Interviewer: What surface of the target does the binder cover?

Designer: A beta strand, a neighboring helix and their adjoining loops on a Methanolobus sulfur transfer protein involved in thiamine biosynthesis. The binder is a nanobody whose CDR3 loop runs along the strand, while CDR1 and CDR2 meet the helix. All structures and binding effects here are computed, and none has been tested experimentally.

Interviewer: The target sequence is MTITLDIELINSDLSNKKLTVPVDTTYENVLDILGINQETVLLLKDKKAVPIDGIAVPGNLTIMCIASQG

The starting nanobody is QVQLQESGGGLVQAGGSLRLSCAASGRTDNISVMGWYRQAPGKEREFVATIGRAGYAYYADSVKGRFTISRDNAKNTVYLQMNSLKPEDTAVYYCAAFDRSATEYNIIEGGTAYWGQGTQVTVSS

Here is the predicted structure of the unmutated complex.
């Protein structure tokens, strides 16, 4: 079984994306699939920050690029 | 462009093991996920396993516990250790690589990936 995420990237050179992944995929895994360093972003769902170790929920996800932590 | 070269396929008895390798070359700096898919004669290509650069792996239910995917980022190479092989594992195994610039990803179907030519794995009873 799979879920679909509609991903908006803010402050990034990457285009917005549509991602289909297995159920029970964590947001850490989503970022790894997208090739995004998790230390450089915040994740927002319904205008609230979500923990990166949480199980991804289908639908819209905002990835806001904030900076590398060196 | 990215080129993928599989190796390690062959004929093996049921219960045996094989290790597949896939080396990526060309413009590899944007590869995010690499993985393995397989296609048996008369069947649709099916997902086997994928792994990202940080090492997060996913497996099809049919191979969990028997196959292990791993990756050497410095060599742009992905490996599939296949243990406890069954005749049902007989297929052409394809390496796939996903570019982080793509606008659509389907990890199960692999539709926007770069693909290798495939390597045959035959498991005899």

Numbering is sequential along each chain, not an antibody scheme. Each trial is compared with the template, the best design so far. What does Ala102 to Lys in CDR3 do?

Designer: Predicted binding is about the same. Either residue hydrogen-bonds to target Lys17 through its backbone, which may explain why the side chain matters little.

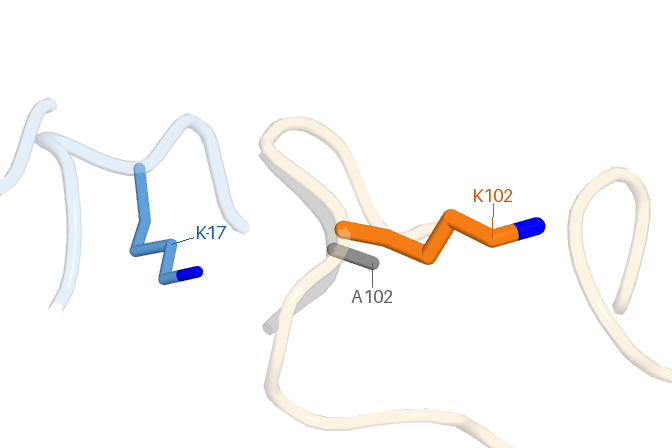
Ala102 to Lys near target Lys17, with the old side chain gray, the new one orange and target residues blue. Dashes in these pictures mark polar contacts in a single prediction; the discussion ignores those that don't recur across predictions.

Interviewer: And Arg100 to Pro, in the same loop?

Designer: It ranks about level. Proline keeps the backbone bond to target Lys17 and touches Leu34, but gives up arginine's contact with Leu14 and bond to the Gly35 backbone. Contacts shift elsewhere too, and the gains and losses may cancel.

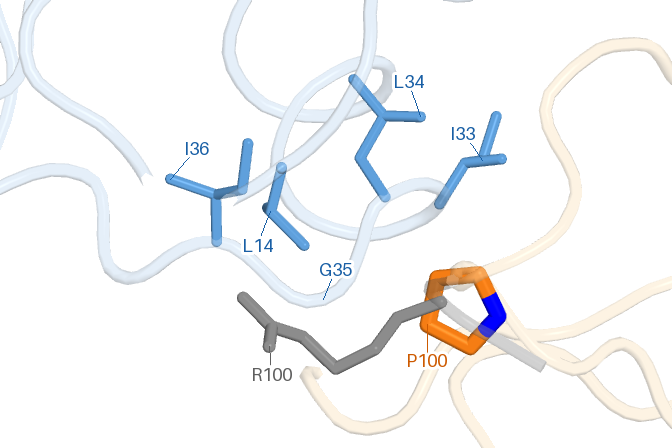
Arg100 to Pro, with target Leu14, Leu34 and Gly35.

Interviewer: What about Gly55 to Arg in CDR2?

Designer: The modelled interaction is essentially unchanged. Glycine only grazes target Asp32, whereas arginine bonds to it through its own backbone. No salt bridge appears, despite the opposite charges.

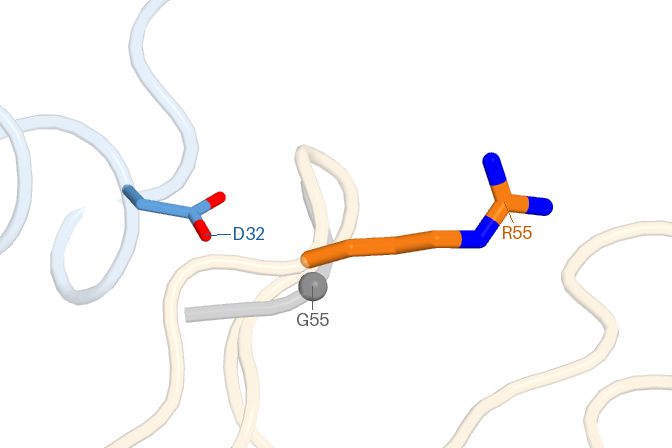
Gly55 to Arg beside target Asp32.

Interviewer: How does Ser32 to Arg in CDR1 fare?

Designer: Predicted binding is weaker. Serine's hydrogen bond to the backbone of target Ile33 gives way to packing against Gly35, and binder Tyr105 loses contact with target Leu34. Arginine may be too large for this spot at the helix end.

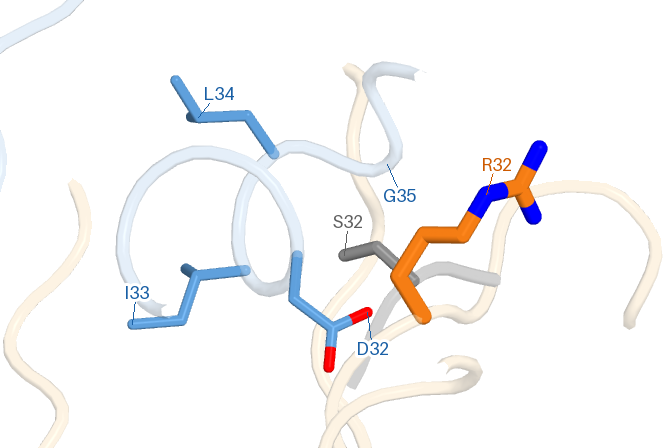
Ser32 to Arg, with target Asp32 through Gly35.

Interviewer: And Ser32 to Ala?

Designer: It ranks better and becomes the template. Alanine also gives up serine's hydrogen bond, but rests against target Leu34, while binder Gly55 gains a backbone bond to target Asp32. A small nonpolar group seems to let the loops settle against the helix.

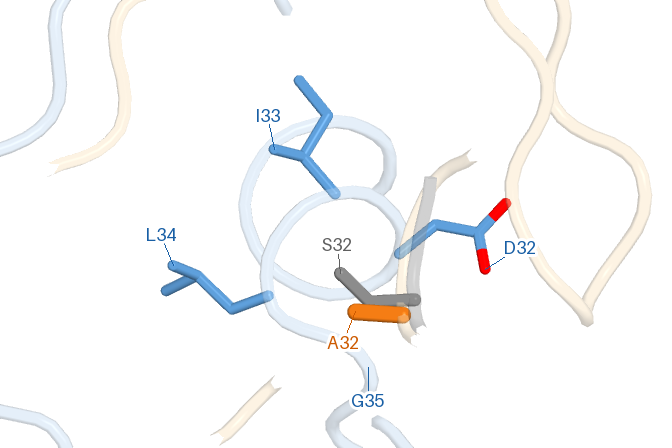
Ser32 to Ala, with target Asp32 through Gly35.

Interviewer: With Ala32 in place, what does Asn106 to Thr do in CDR3?

Designer: The modelled interaction gets weaker. Both residues lie against target Thr20, but the contacts just gained by binder Ala32 and Gly55 disappear, and Tyr105 trades target Lys17 for Ile33. Threonine branches close to the backbone, which might alter how the loop sits.

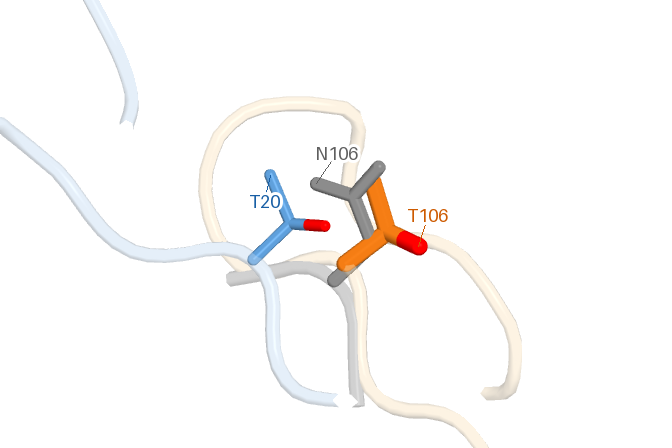
Asn106 to Thr beside target Thr20.

Interviewer: What happens with Gly52 to His in CDR2?

Designer: It is a poorer predicted binder. Glycine hardly reaches target Asp32, while histidine contacts Leu34 and Gly35 and bonds to the Leu34 backbone. However, binder Arg53 and Ala54 lose their backbone bonds to target Asp32, suggesting that making room for the ring disturbs more valuable contacts.

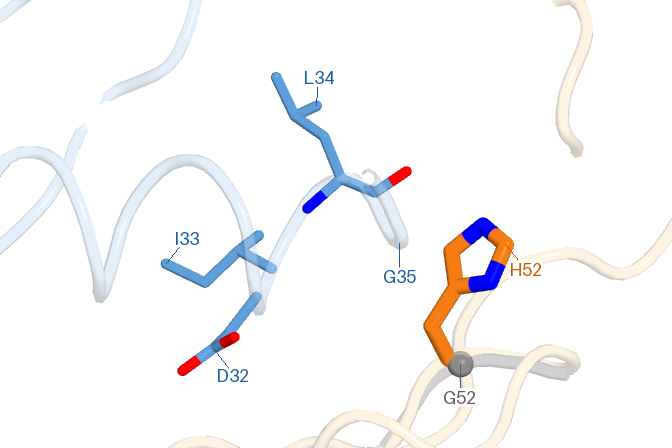
Gly52 to His near target Asp32 through Gly35, with the old binder laid onto the new pose.

Interviewer: And Val33 to Ile in CDR1?

Designer: That ranks worse. Either side chain meets target Ile33. Although binder Ala54 gains contact with target Asp32, Gly55 loses its bond there, and binder Ile108 leaves target Pro22. Even this little extra bulk may shift the fit.

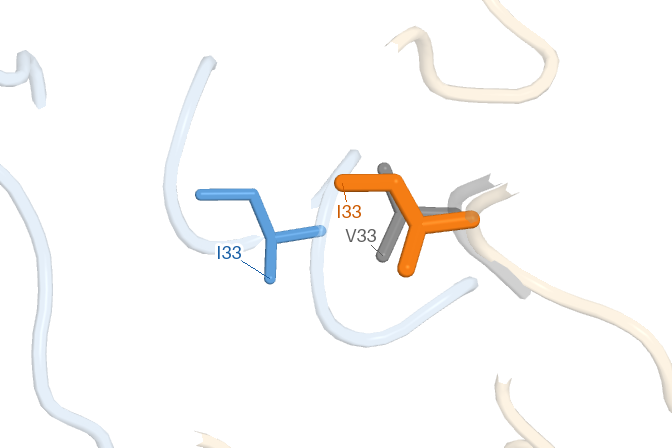
Binder Val33 to Ile beside target Ile33.

Interviewer: What comes of Tyr56 to Asn in CDR2?

Designer: Predicted binding holds about steady. Tyrosine lies across target Glu28, Asn29 and Asp32. Asparagine drops the Glu28 contact, keeps the backbone bond to Asp32 and adds a side-chain bond to it, perhaps compensating for the missing ring.

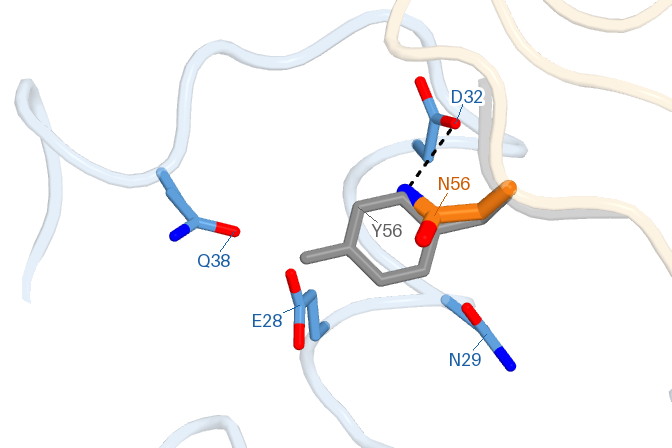
Tyr56 to Asn, with target Glu28, Asn29 and Asp32.

Interviewer: How about Tyr105 to Ile in CDR3?

Designer: Predicted binding is much stronger, and this substitution joins Ala32 in the template. Isoleucine keeps the backbone pairing with target Lys18 and Thr20 and the packing against Lys17 and Leu19. Neither it nor binder Ala32 now packs against target Leu34, but binder Arg100 bonds to that residue's backbone. Binder Glu104 and Ile107 also gain contacts with target Lys18 and Val21, respectively. A compact, strand-favoring side chain plausibly lets the whole loop fit more closely.

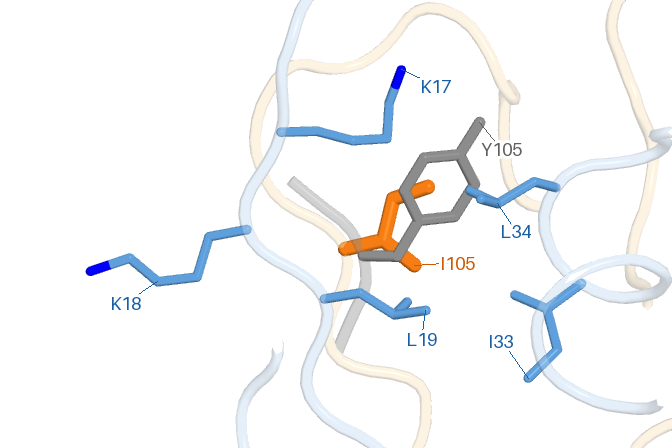
Tyr105 to Ile, with target Lys17, Lys18, Leu19 and Leu34.

Interviewer: What does Arg53 to Asn do in CDR2?

Designer: It ranks worse than the new template. The backbone bond to target Asp32 remains, so the contacts do not explain the drop.

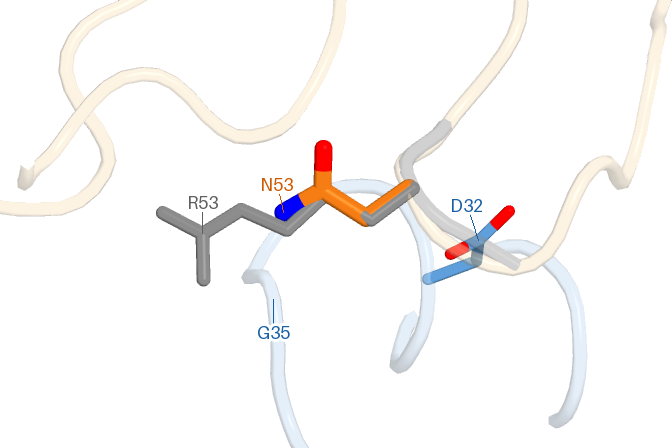
Arg53 to Asn near target Asp32 and Gly35.

Interviewer: And Arg53 to Phe?

Designer: Predicted binding is weaker here too. The same backbone bond persists, and binder Tyr56 and Tyr58 even gain hydrogen bonds to target Glu28 and Asn29. Both substitutions remove a positive charge near target Asp32, so lost electrostatic attraction is a possible cause.

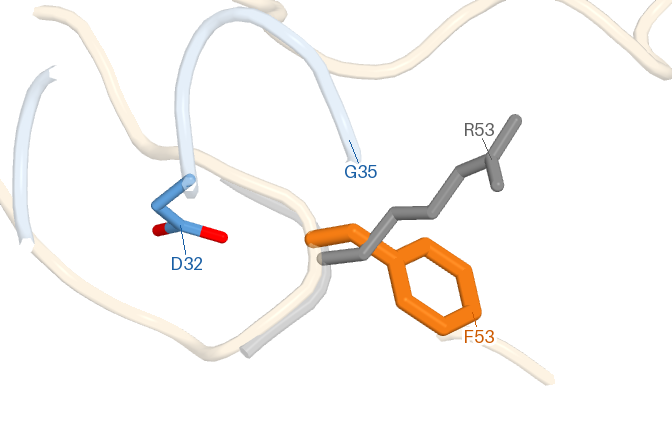
Arg53 to Phe near target Asp32 and Gly35.

Interviewer: Back in CDR1, what about Ala32 to Trp?

Designer: The modelled interaction gets far weaker. In this template, alanine only brushes the helix end. Tryptophan bonds to target Asp32 and presses on Gly35, but binder Arg100 loses its contact with target Leu14 and its bond to Leu34. As with arginine at position 32, bulk appears to disrupt CDR3's contacts.

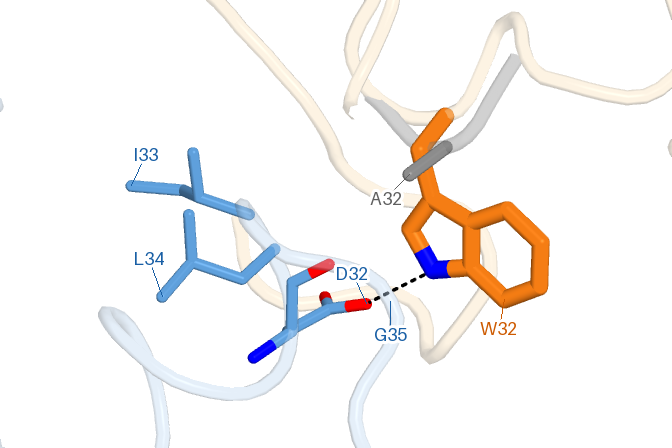
Ala32 to Trp, with target Asp32 through Gly35.

Interviewer: How does Tyr58 to Thr in CDR2 turn out?

Designer: It is a better predicted binder and is carried forward. Threonine retains the contact with target Pro22 and adds a hydrogen bond to Asn29. Its short side chain probably places a hydroxyl within easy reach of that amide.

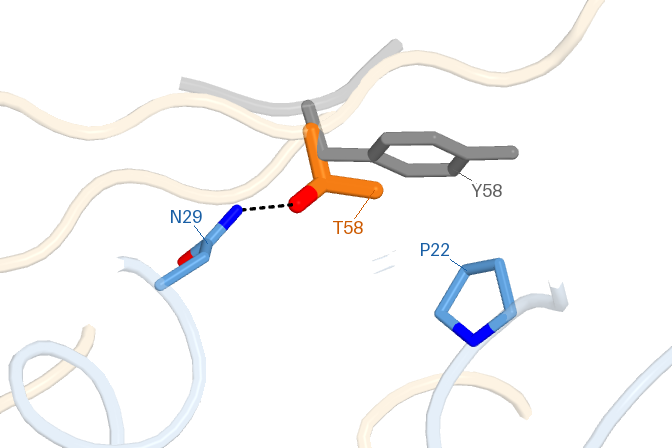
Tyr58 to Thr, with target Pro22 and Asn29.

Interviewer: What about Ile107 to Tyr in CDR3?

Designer: It ranks far worse. Isoleucine pairs backbone to backbone with target Thr20 and nestles against Val21, Pro22 and Ile33. Tyrosine keeps only the Ile33 contact, and gains at binder Arg100 and Ser101 do not make up for it. The ring is probably too big to occupy this hydrophobic patch while the strands stay paired.

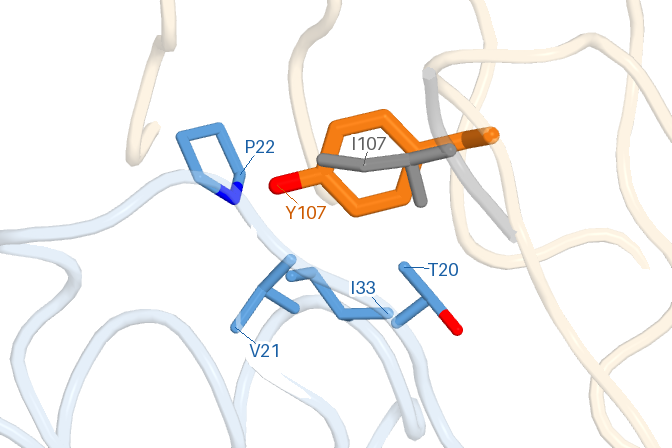
Ile107 to Tyr, with target Thr20, Val21, Pro22 and Ile33.

Interviewer: And its neighbor, Ile108 to Asp?

Designer: There is little change in predicted binding, so the template stays. Aspartate keeps the contact with target Thr2 and loses the one with Pro22, suggesting that a hydrophobic side chain is not essential here.

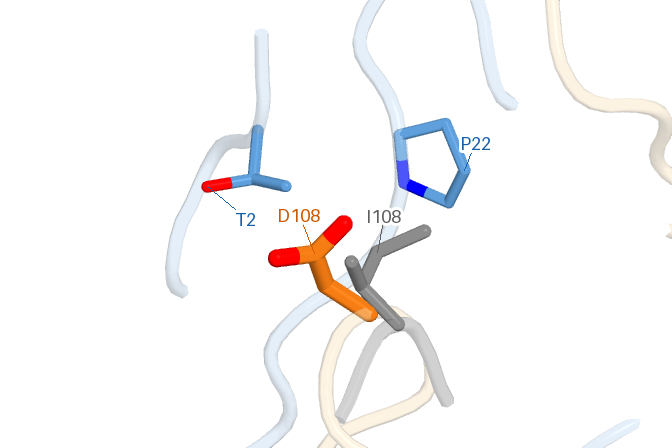
Ile108 to Asp, with target Thr2 and Pro22.

Interviewer: Which design ranks best overall?

Designer: The one combining Ser32 to Ala, Tyr58 to Thr and Tyr105 to Ile. Its predicted binding is far stronger than the starting nanobody's, and its interface is modelled with confidence.

Its sequence is QVQLQESGGGLVQAGGSLRLSCAASGRTDNIAVMGWYRQAPGKEREFVATIGRAGYATYADSVKGRFTISRDNAKNTVYLQMNSLKPEDTAVYYCAAFDRSATEINIIEGGTAYWGQGTQVTVSS

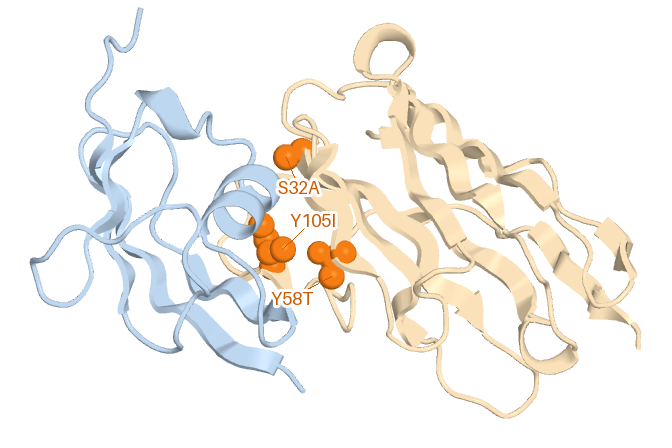
The final complex, with the target pale blue, the binder pale orange and side chains that differ from the start as orange spheres.

Interviewer: So what does this target want from a binder?

Designer: The predictions favor backbone hydrogen bonding supported by compact side chains. In CDR3, binder Thr103, Ile105 and Ile107 pair with the target strand at Lys18 and Thr20. Isoleucine is strongly preferred over tyrosine at both 105 and 107, facing target Leu19 and Val21, and asparagine over threonine between them.

At the helix, the backbone of binder residues 53 to 56 gathers around target Asp32. The favored binder has a small alanine at 32, valine at 33, glycine at 52, a positive arginine at 53 and a short polar threonine at 58 to meet target Asn29. Binder positions 55, 56, 100, 102 and 108 each tolerate the one substitution tried.

The models argue against removing the charge at 53 or adding bulk at 32, 33, 52 or 107. A larger side chain can make new contacts and still weaken predicted binding, apparently by displacing those that seat the loops.